# Reading mutations in a minibinder against a Romboutsia C1q domain

The target, a C1q domain from Romboutsia: MCLQIQSTLNNIIDKDQPIIFNKCIINANQNITYNYNNGHFTINSNGIYYIRWWANIHSCNDSDYVSFSIKSCKGHNIESCTTKKEQLCGDAIVSVYDSHLNFSLNNNSSSSVSLSPYTNIKANLSIFKISNSYFRDDNLLFKRSINL

The starting minibinder: HPMKFFRLRVPLEPDPENGLPGVDLSTPVLADSLEDAYEASLAFLDFYAEELGVSPARLRRLKRSALRQFEEAAAQ

Predicted structure:
Amino acid sequence: MCLQIQSTLNNIIDKDQPIIFNKCIINANQNITYNYNNGHFTINSNGIYYIRWWANIHSCNDSDYVSFSIKSCKGHNIESCTTKKEQLCGDAIVSVYDSHLNFSLNNNSSSSVSLSPYTNIKANLSIFKISNSYFRDDNLLFKRSINL
Amino acid sequence: HPMKFFRLRVPLEPDPENGLPGVDLSTPVLADSLEDAYEASLAFLDFYAEELGVSPARLRRLKRSALRQFEEAAAQ
């Protein structure tokens, strides 16, 4: 595990705004950084990464489904399942080849969402480096991959 | 340049003799190419099998399923 970070903040997250994490549990990879002010993660090393997160939320039960998404600076949007439940989770597999990926975990709902007042730990995001992705001979590697 | 999006499906059949329920996971994969997405999917299956104790035989079936999904995506 390269990074594990949590929120203990009793925040309201506005539409399109990130969860701000405040409690680093594990920081074991110098090529992964987090900006505590803007909520952005940066991966500065090539590889295959697995991102896994959950959030405990408290919303009005009236009408709207809640969704959060991993949103990259390049405009990619990896949406969670929508839910009326008080916990969301999501994941993504990301191949970093250009040595740089910036992302945040954003409220993708139509309205503001409160983090749960009922638990001390309200959200968690973990990043694992699962491979050092090591092939760039497109023709040869593609043929090998297909024939496996 | 834009990354490619690929949704990896991971169909784990129930194993009632070992008390394991079936799971059908759907995991988004982002990569610079579809080939890179396939490589990333294989790496994830190795990681996932380790975390959940999936047998080598079940892992091989999951990797064959991933290849079919990749081939279908590549044909579109």

All structures and binding outcomes here are computed predictions, and none has been measured.

## 1. Glu35Asp

Introduced into the starting design, Glu35Asp produces a predicted gain in binding. The shorter side chain in helix 1 gives up its packing against target Phe142. Elsewhere, binder Met3 gains target Val94 and Leu101, and binder Phe5 meets target Ile78, so the benefit may be indirect. This variant becomes the current lead.

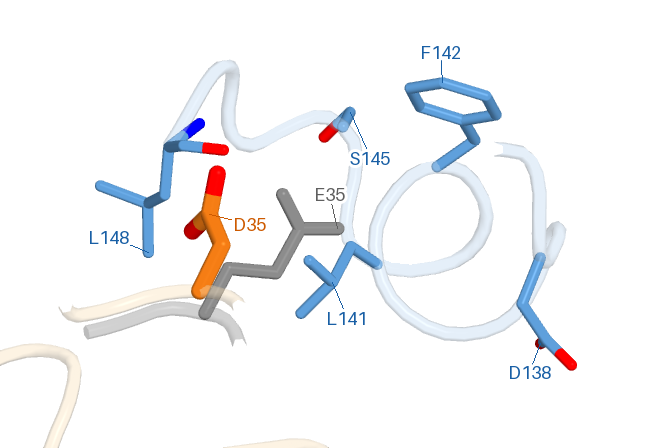
Glu35Asp, with the old side chain gray, the new one orange, and target residues including Asp138 and Phe142 blue. Dashes in these pictures mark polar contacts in a single prediction; some don't hold up in repeat predictions, and the text doesn't count them.

## 2. Ala74Ile

Ala74Ile renders the binder less sticky toward the target in the model. Neither side chain at this helix 2 position touches the target consistently, so the contacts leave the loss unexplained.

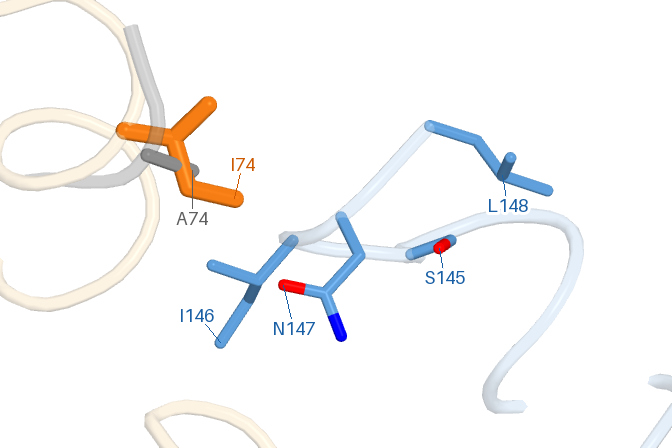
Ala74Ile with target Ser145, Ile146, Asn147 and Leu148.

## 3. Ala31Asp/Phe47Tyr

As a result of Ala31Asp/Phe47Tyr, predicted affinity falls steeply, and the binder cannot be placed reliably. In the current lead, Ala31 in strand 2 grazes target Ser95, while Phe47 in helix 1 lies against target Tyr50, Phe128 and Ile130. Either the new charge or a hydroxyl in that hydrophobic patch could be responsible.

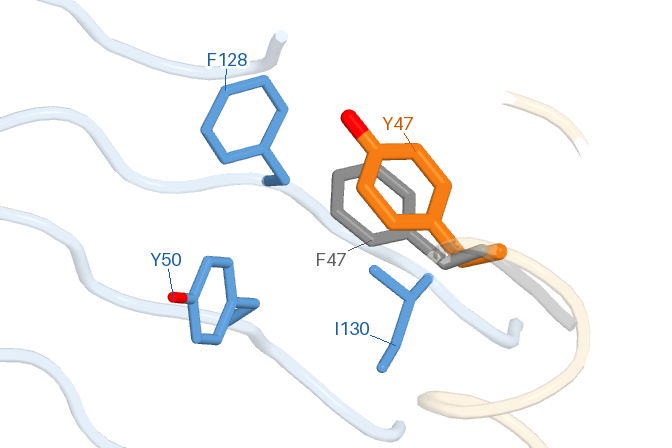
Phe47Tyr, laid onto the current lead's pose, with target Tyr50, Phe128 and Ile130.

## 4. Pro28Tyr/Glu51Val

Once Pro28Tyr/Glu51Val is made, the modelled interaction is severely undermined. In strand 2, Tyr28 retains proline's contact with target Ile78 and its backbone hydrogen bond to target Ile93. In helix 1, Val51 loses glutamate's salt bridge to target Arg52. That is a plausible cost, although neither mutation is tested alone.

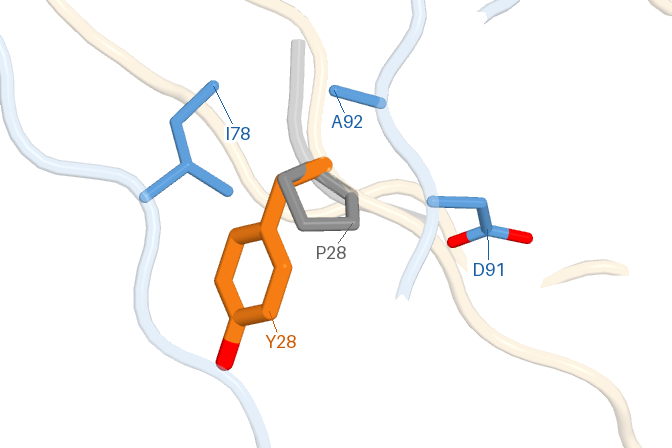
Pro28Tyr with target Ile78, Asp91 and Ala92.

## 5. Met3Leu

Introduced into the current lead, Met3Leu produces a loss in predicted binding. This loop residue keeps its packing and backbone hydrogen bond with target His76 but no longer reaches target Val94 or Leu101. Leucine is also hydrophobic, which suggests that methionine's length and flexibility matter here.

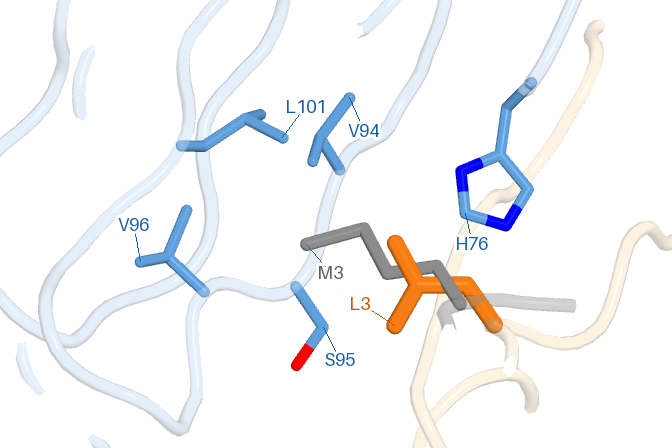
Met3Leu with target His76, Val94 and Leu101.

## 6. Met3Val/Leu67Asn

Met3Val/Leu67Asn is expected to leave the binder less sticky. Val3 touches only target His76 and loses the backbone hydrogen bond to it, again suggesting that a shorter residue fits poorly. Asn67 in helix 2 hydrogen-bonds to the backbone of target Ser145, where leucine had no lasting contact, but this does not rescue the pair.

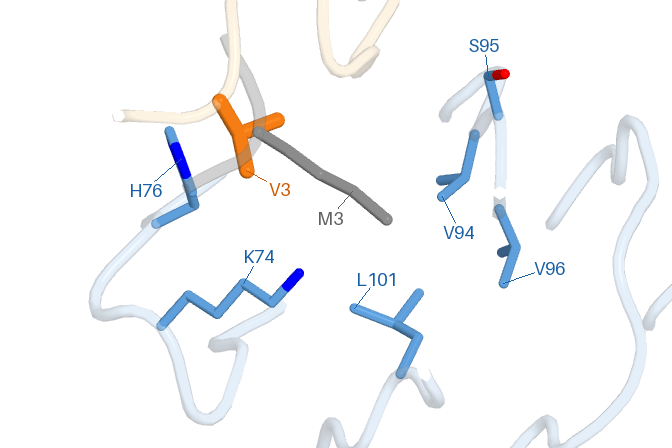
Met3Val with target His76, Val94 and Leu101.

## 7. Leu42Val/Glu71Asp

With Leu42Val/Glu71Asp, computed affinity decreases. Position 42 in helix 1 has no stable target contact before or after. In helix 2, Asp71 turns a glancing contact with target Arg144 into a salt bridge. The contacts do not account for the decline, and an added charge pair evidently does not guarantee improvement.

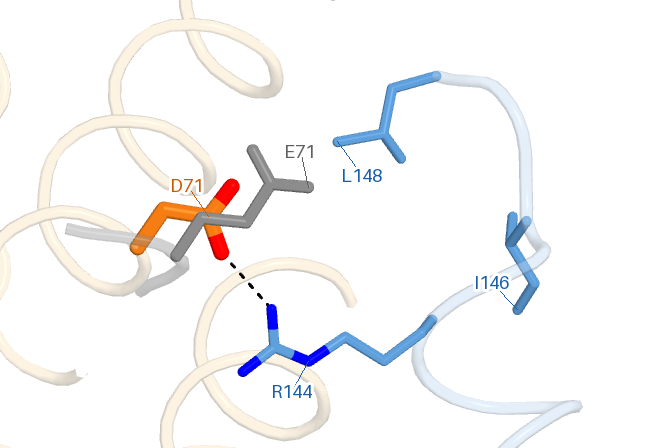
Glu71Asp with target Arg144, Ile146 and Leu148.

## 8. Met3Ser/Leu30Met

Once Met3Ser/Leu30Met is made, the predicted interaction is greatly weakened. Met30 in strand 2 preserves leucine's packing with target His76, Ile78 and Val94, along with its backbone hydrogen bonds. Small, polar Ser3 merely brushes target His76, making it the likelier cause, though the two effects are not separated.

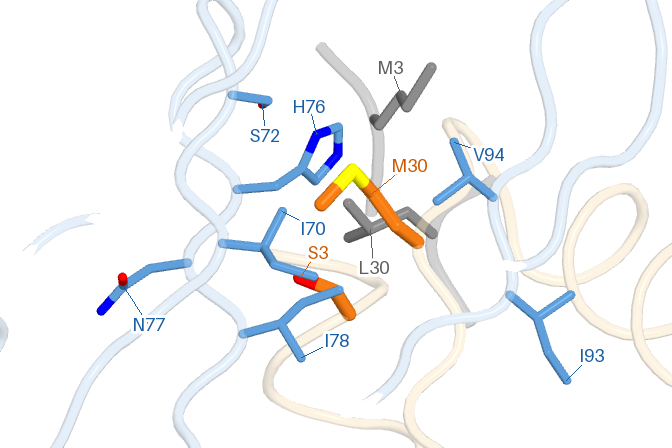
Met3Ser/Leu30Met with target His76, Ile78, Ile93 and Val94.

## 9. Leu30Ala

In the current lead, Leu30Ala produces a loss in modelled binding. The backbone hydrogen bonds to target Ile93 and Ser95 survive, but alanine's methyl group cannot reach target His76, Ile78 or Val94. Strand pairing appears to work best with a substantial side chain covering this patch.

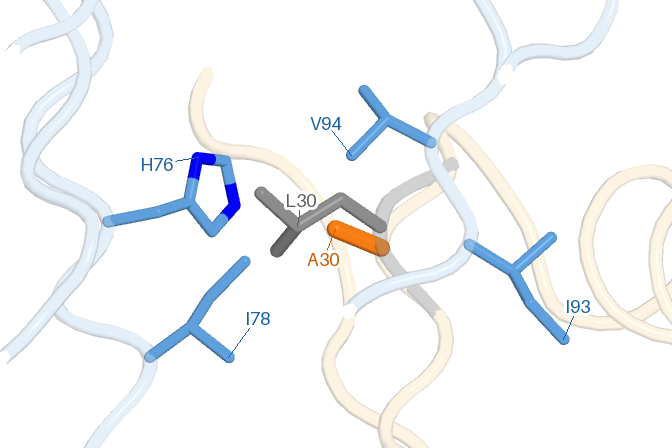
Leu30Ala with target His76, Ile78, Ile93 and Val94.

## 10. Leu30Gln/Asp32Ile

Leu30Gln/Asp32Ile renders the binder less sticky in the prediction. Gln30 keeps the strand pairing but loses target Val94, perhaps because an amide suits that nonpolar surface poorly. In the following loop, Ile32 rests on target Tyr97, which aspartate only skimmed. Binder Met3 also loses its hydrogen bond and part of its packing.

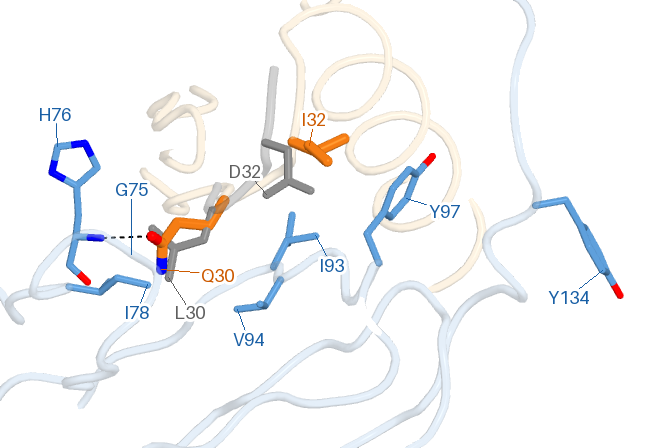
Leu30Gln/Asp32Ile with target His76, Ile78, Val94 and Tyr97.

## 11. Leu8Pro/Glu39Ile

As a result of Leu8Pro/Glu39Ile, predicted affinity drops sharply. Pro8 loses leucine's faint contact with target Ile93, while Ile39 in helix 1 trades a light touch on target Ile48 for packing against target Phe142. Proline lacks a backbone amide hydrogen and may disturb strand 1, where it sits, but the contacts alone do not explain so large a loss.

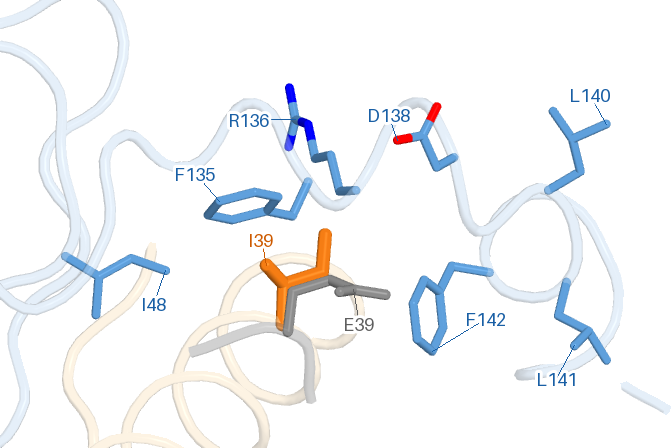
Glu39Ile with target Ile48, Phe135 and Phe142.

## 12. Phe5Ile/Asp32Ala

Once Phe5Ile/Asp32Ala is made, the modelled interaction is strengthened. Ile5 in strand 1 maintains the contact with target Ile78, and Ala32 settles against target Tyr97. Binder Met3 shifts from target Val94 and Leu101 to Ser95 and Tyr97, while binder Asp36 loses a salt bridge to target Arg136. Removing a charge beside the tyrosine ring may help, but neither mutation can take sole credit. Both are carried into the current lead.

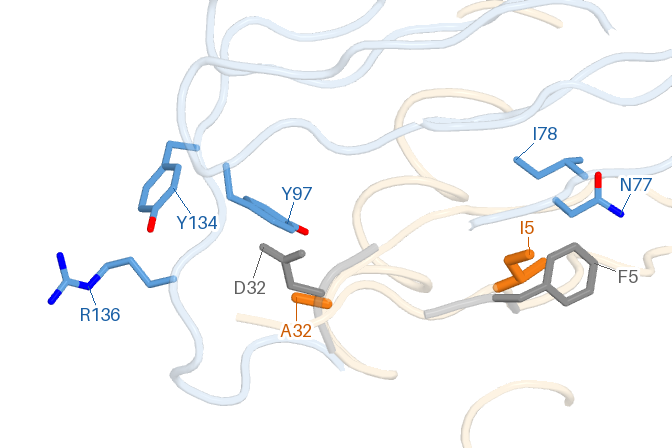
Phe5Ile/Asp32Ala with target Ile78, Tyr97 and Arg136.

## 13. Pro28Ile/Ala32Phe

Introduced into the current lead, Pro28Ile/Ala32Phe produces a predicted loss in binding. Both positions keep their partners, target Ile78 and Ile93 for Ile28 and target Tyr97 for Phe32. However, binder Met3 loses target Ser95 and Tyr97, and binder Ile5 loses target Ile78. The bulkier residues may crowd out neighbours that share these surfaces.

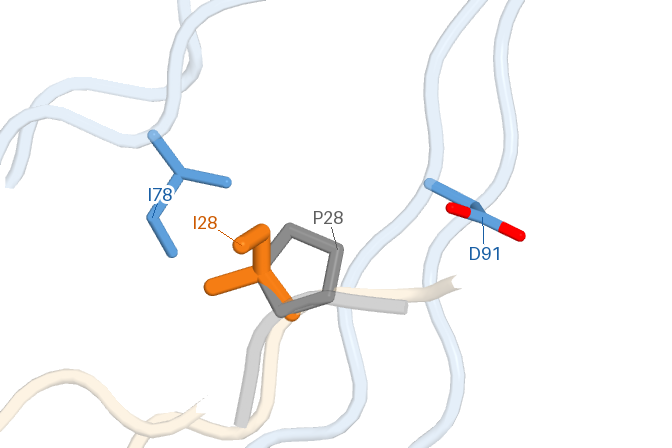
Pro28Ile with target Ile78 and Asp91.

## 14. Leu8Phe/Ala31Asn

Leu8Phe/Ala31Asn is predicted to make the binder far less sticky, and no dependable bound arrangement emerges. In the current lead, Leu8 only grazes target Ile93, and Ala31 only grazes target Ser95 and Tyr97. These strand positions may have little room to spare. Both variants that enlarge Ala31 lose a reliable pose, although each carries a second mutation.

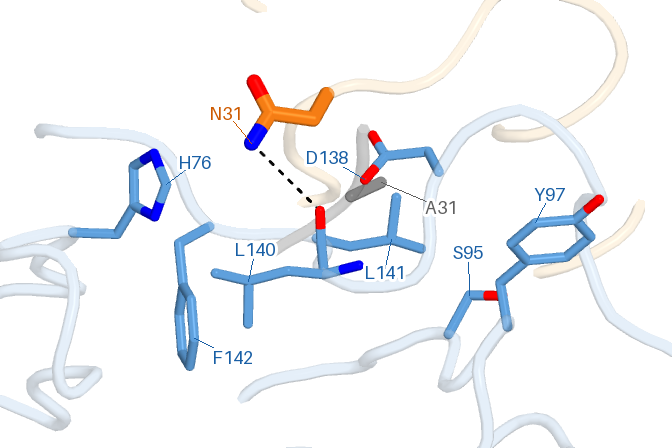
Ala31Asn with target His76, Ser95 and Tyr97.

## 15. Pro28Asn/Phe47Val

With Pro28Asn/Phe47Val, computed affinity decreases greatly. Asn28 retains proline's contacts, whereas Val47 holds only target Ile130, giving up target Tyr50 and Phe128. Binder Met3 and Ala32 also lose target Tyr97. The missing aromatic packing is a likely cost, but losing proline's rigidity could contribute.

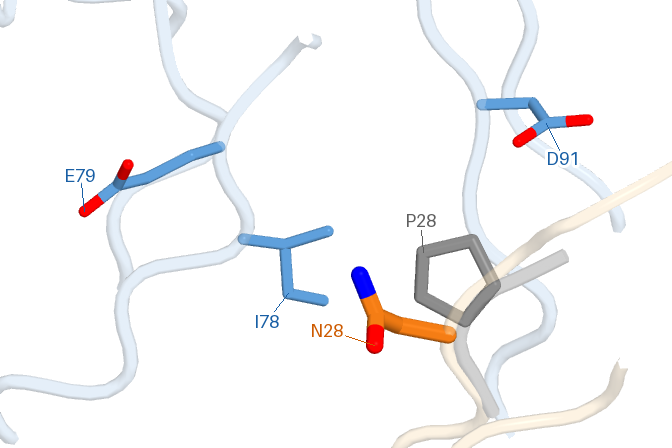
Pro28Asn with target Ile78, Glu79 and Asp91.

## 16. Tyr38Phe/Gln69Asn

After Tyr38Phe/Gln69Asn, the predicted interaction remains about as strong as in the current lead. Tyr38 in helix 1 packs against target Leu141, while Phe38 only brushes target Leu141 and Leu148. Position 69 in helix 2 makes no persistent target contact in either form. The pair is not kept.

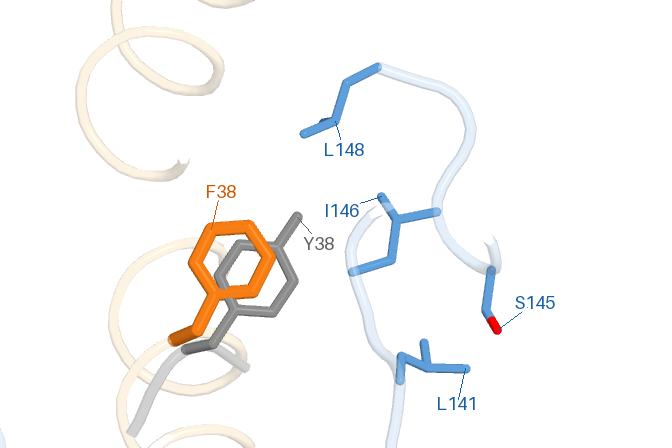
Tyr38Phe with target Leu141, Ser145, Ile146 and Leu148.

## 17. Tyr38Phe

Introduced alone, Tyr38Phe produces essentially no net change in predicted binding. The ring loses its steady contact with target Leu141, suggesting that neither this contact nor the tyrosine hydroxyl contributes much. The current lead stands.

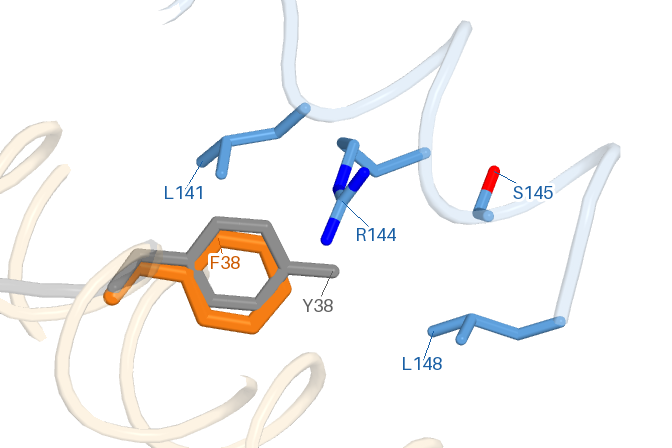
Tyr38Phe with target Leu141, Arg144, Ser145 and Leu148.

## 18. Tyr38Phe/Leu52Glu

Tyr38Phe/Leu52Glu renders the binder stickier in the model. Phe38 lies against target Leu141 as tyrosine did, and position 52 in helix 1 has no stable target contact before or after. Since Tyr38Phe alone is neutral, Leu52Glu probably supplies the gain, by itself or together with Phe38, though the contacts do not show how. Both mutations are kept.

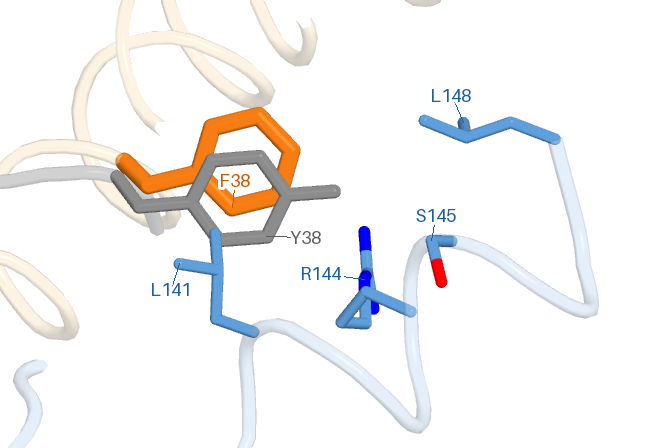
Tyr38Phe in the double mutant, with target Leu141, Arg144, Ser145 and Leu148.

## What this target wants from a binder

The best design overall is variant 18, which carries Phe5Ile/Asp32Ala/Glu35Asp/Tyr38Phe/Leu52Glu. Its interface is modelled with confidence, and its predicted binding is far better than that of the starting design.

Its sequence: HPMKIFRLRVPLEPDPENGLPGVDLSTPVLAASLDDAFEASLAFLDFYAEEEGVSPARLRRLKRSALRQFEEAAAQ

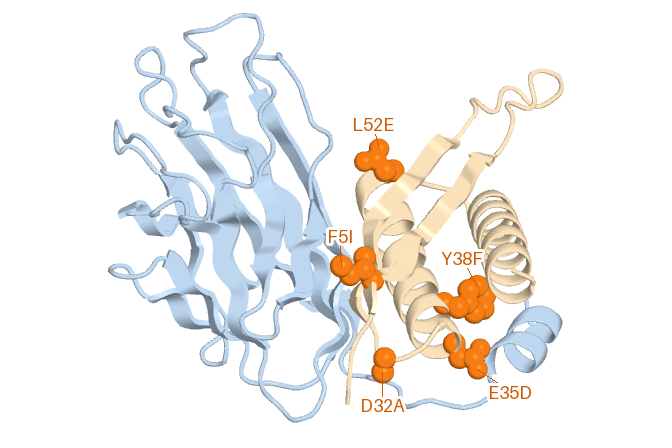
The final complex, with the target pale blue, the binder pale orange and side chains that differ from the start as orange spheres.

The predictions favor a binder strand that pairs with target Ile93 and Ser95 through the backbone of positions 28 and 30. Position 30 appears to need a sizeable hydrophobic side chain, such as leucine, to cover target His76 and Val94. Proline is the safest choice at 28, although its replacements all come with other mutations. Nearby, the favored arrangement has a long, flexible Met3 on target His76, a hydrophobic Ile5 on target Ile78 and a small Ala32 on target Tyr97.

Along binder helix 1, the predictions favor aromatic packing bordered by a charge pair. Phe44 and Phe47 together cover target Tyr50, Ile93, Phe128 and Ile130, and Glu51 pairs with target Arg52. Binder Asp35 and Glu52 are also favored, for reasons their direct contacts do not reveal.

The predictions argue against shortening binder Met3 or trimming Leu30 to alanine. Less directly, from paired mutations, they also discourage replacing Phe47 or Glu51, enlarging Ala31 and putting proline into strand 1. A new contact is no assurance of better predicted binding, especially when existing packing is lost along the way.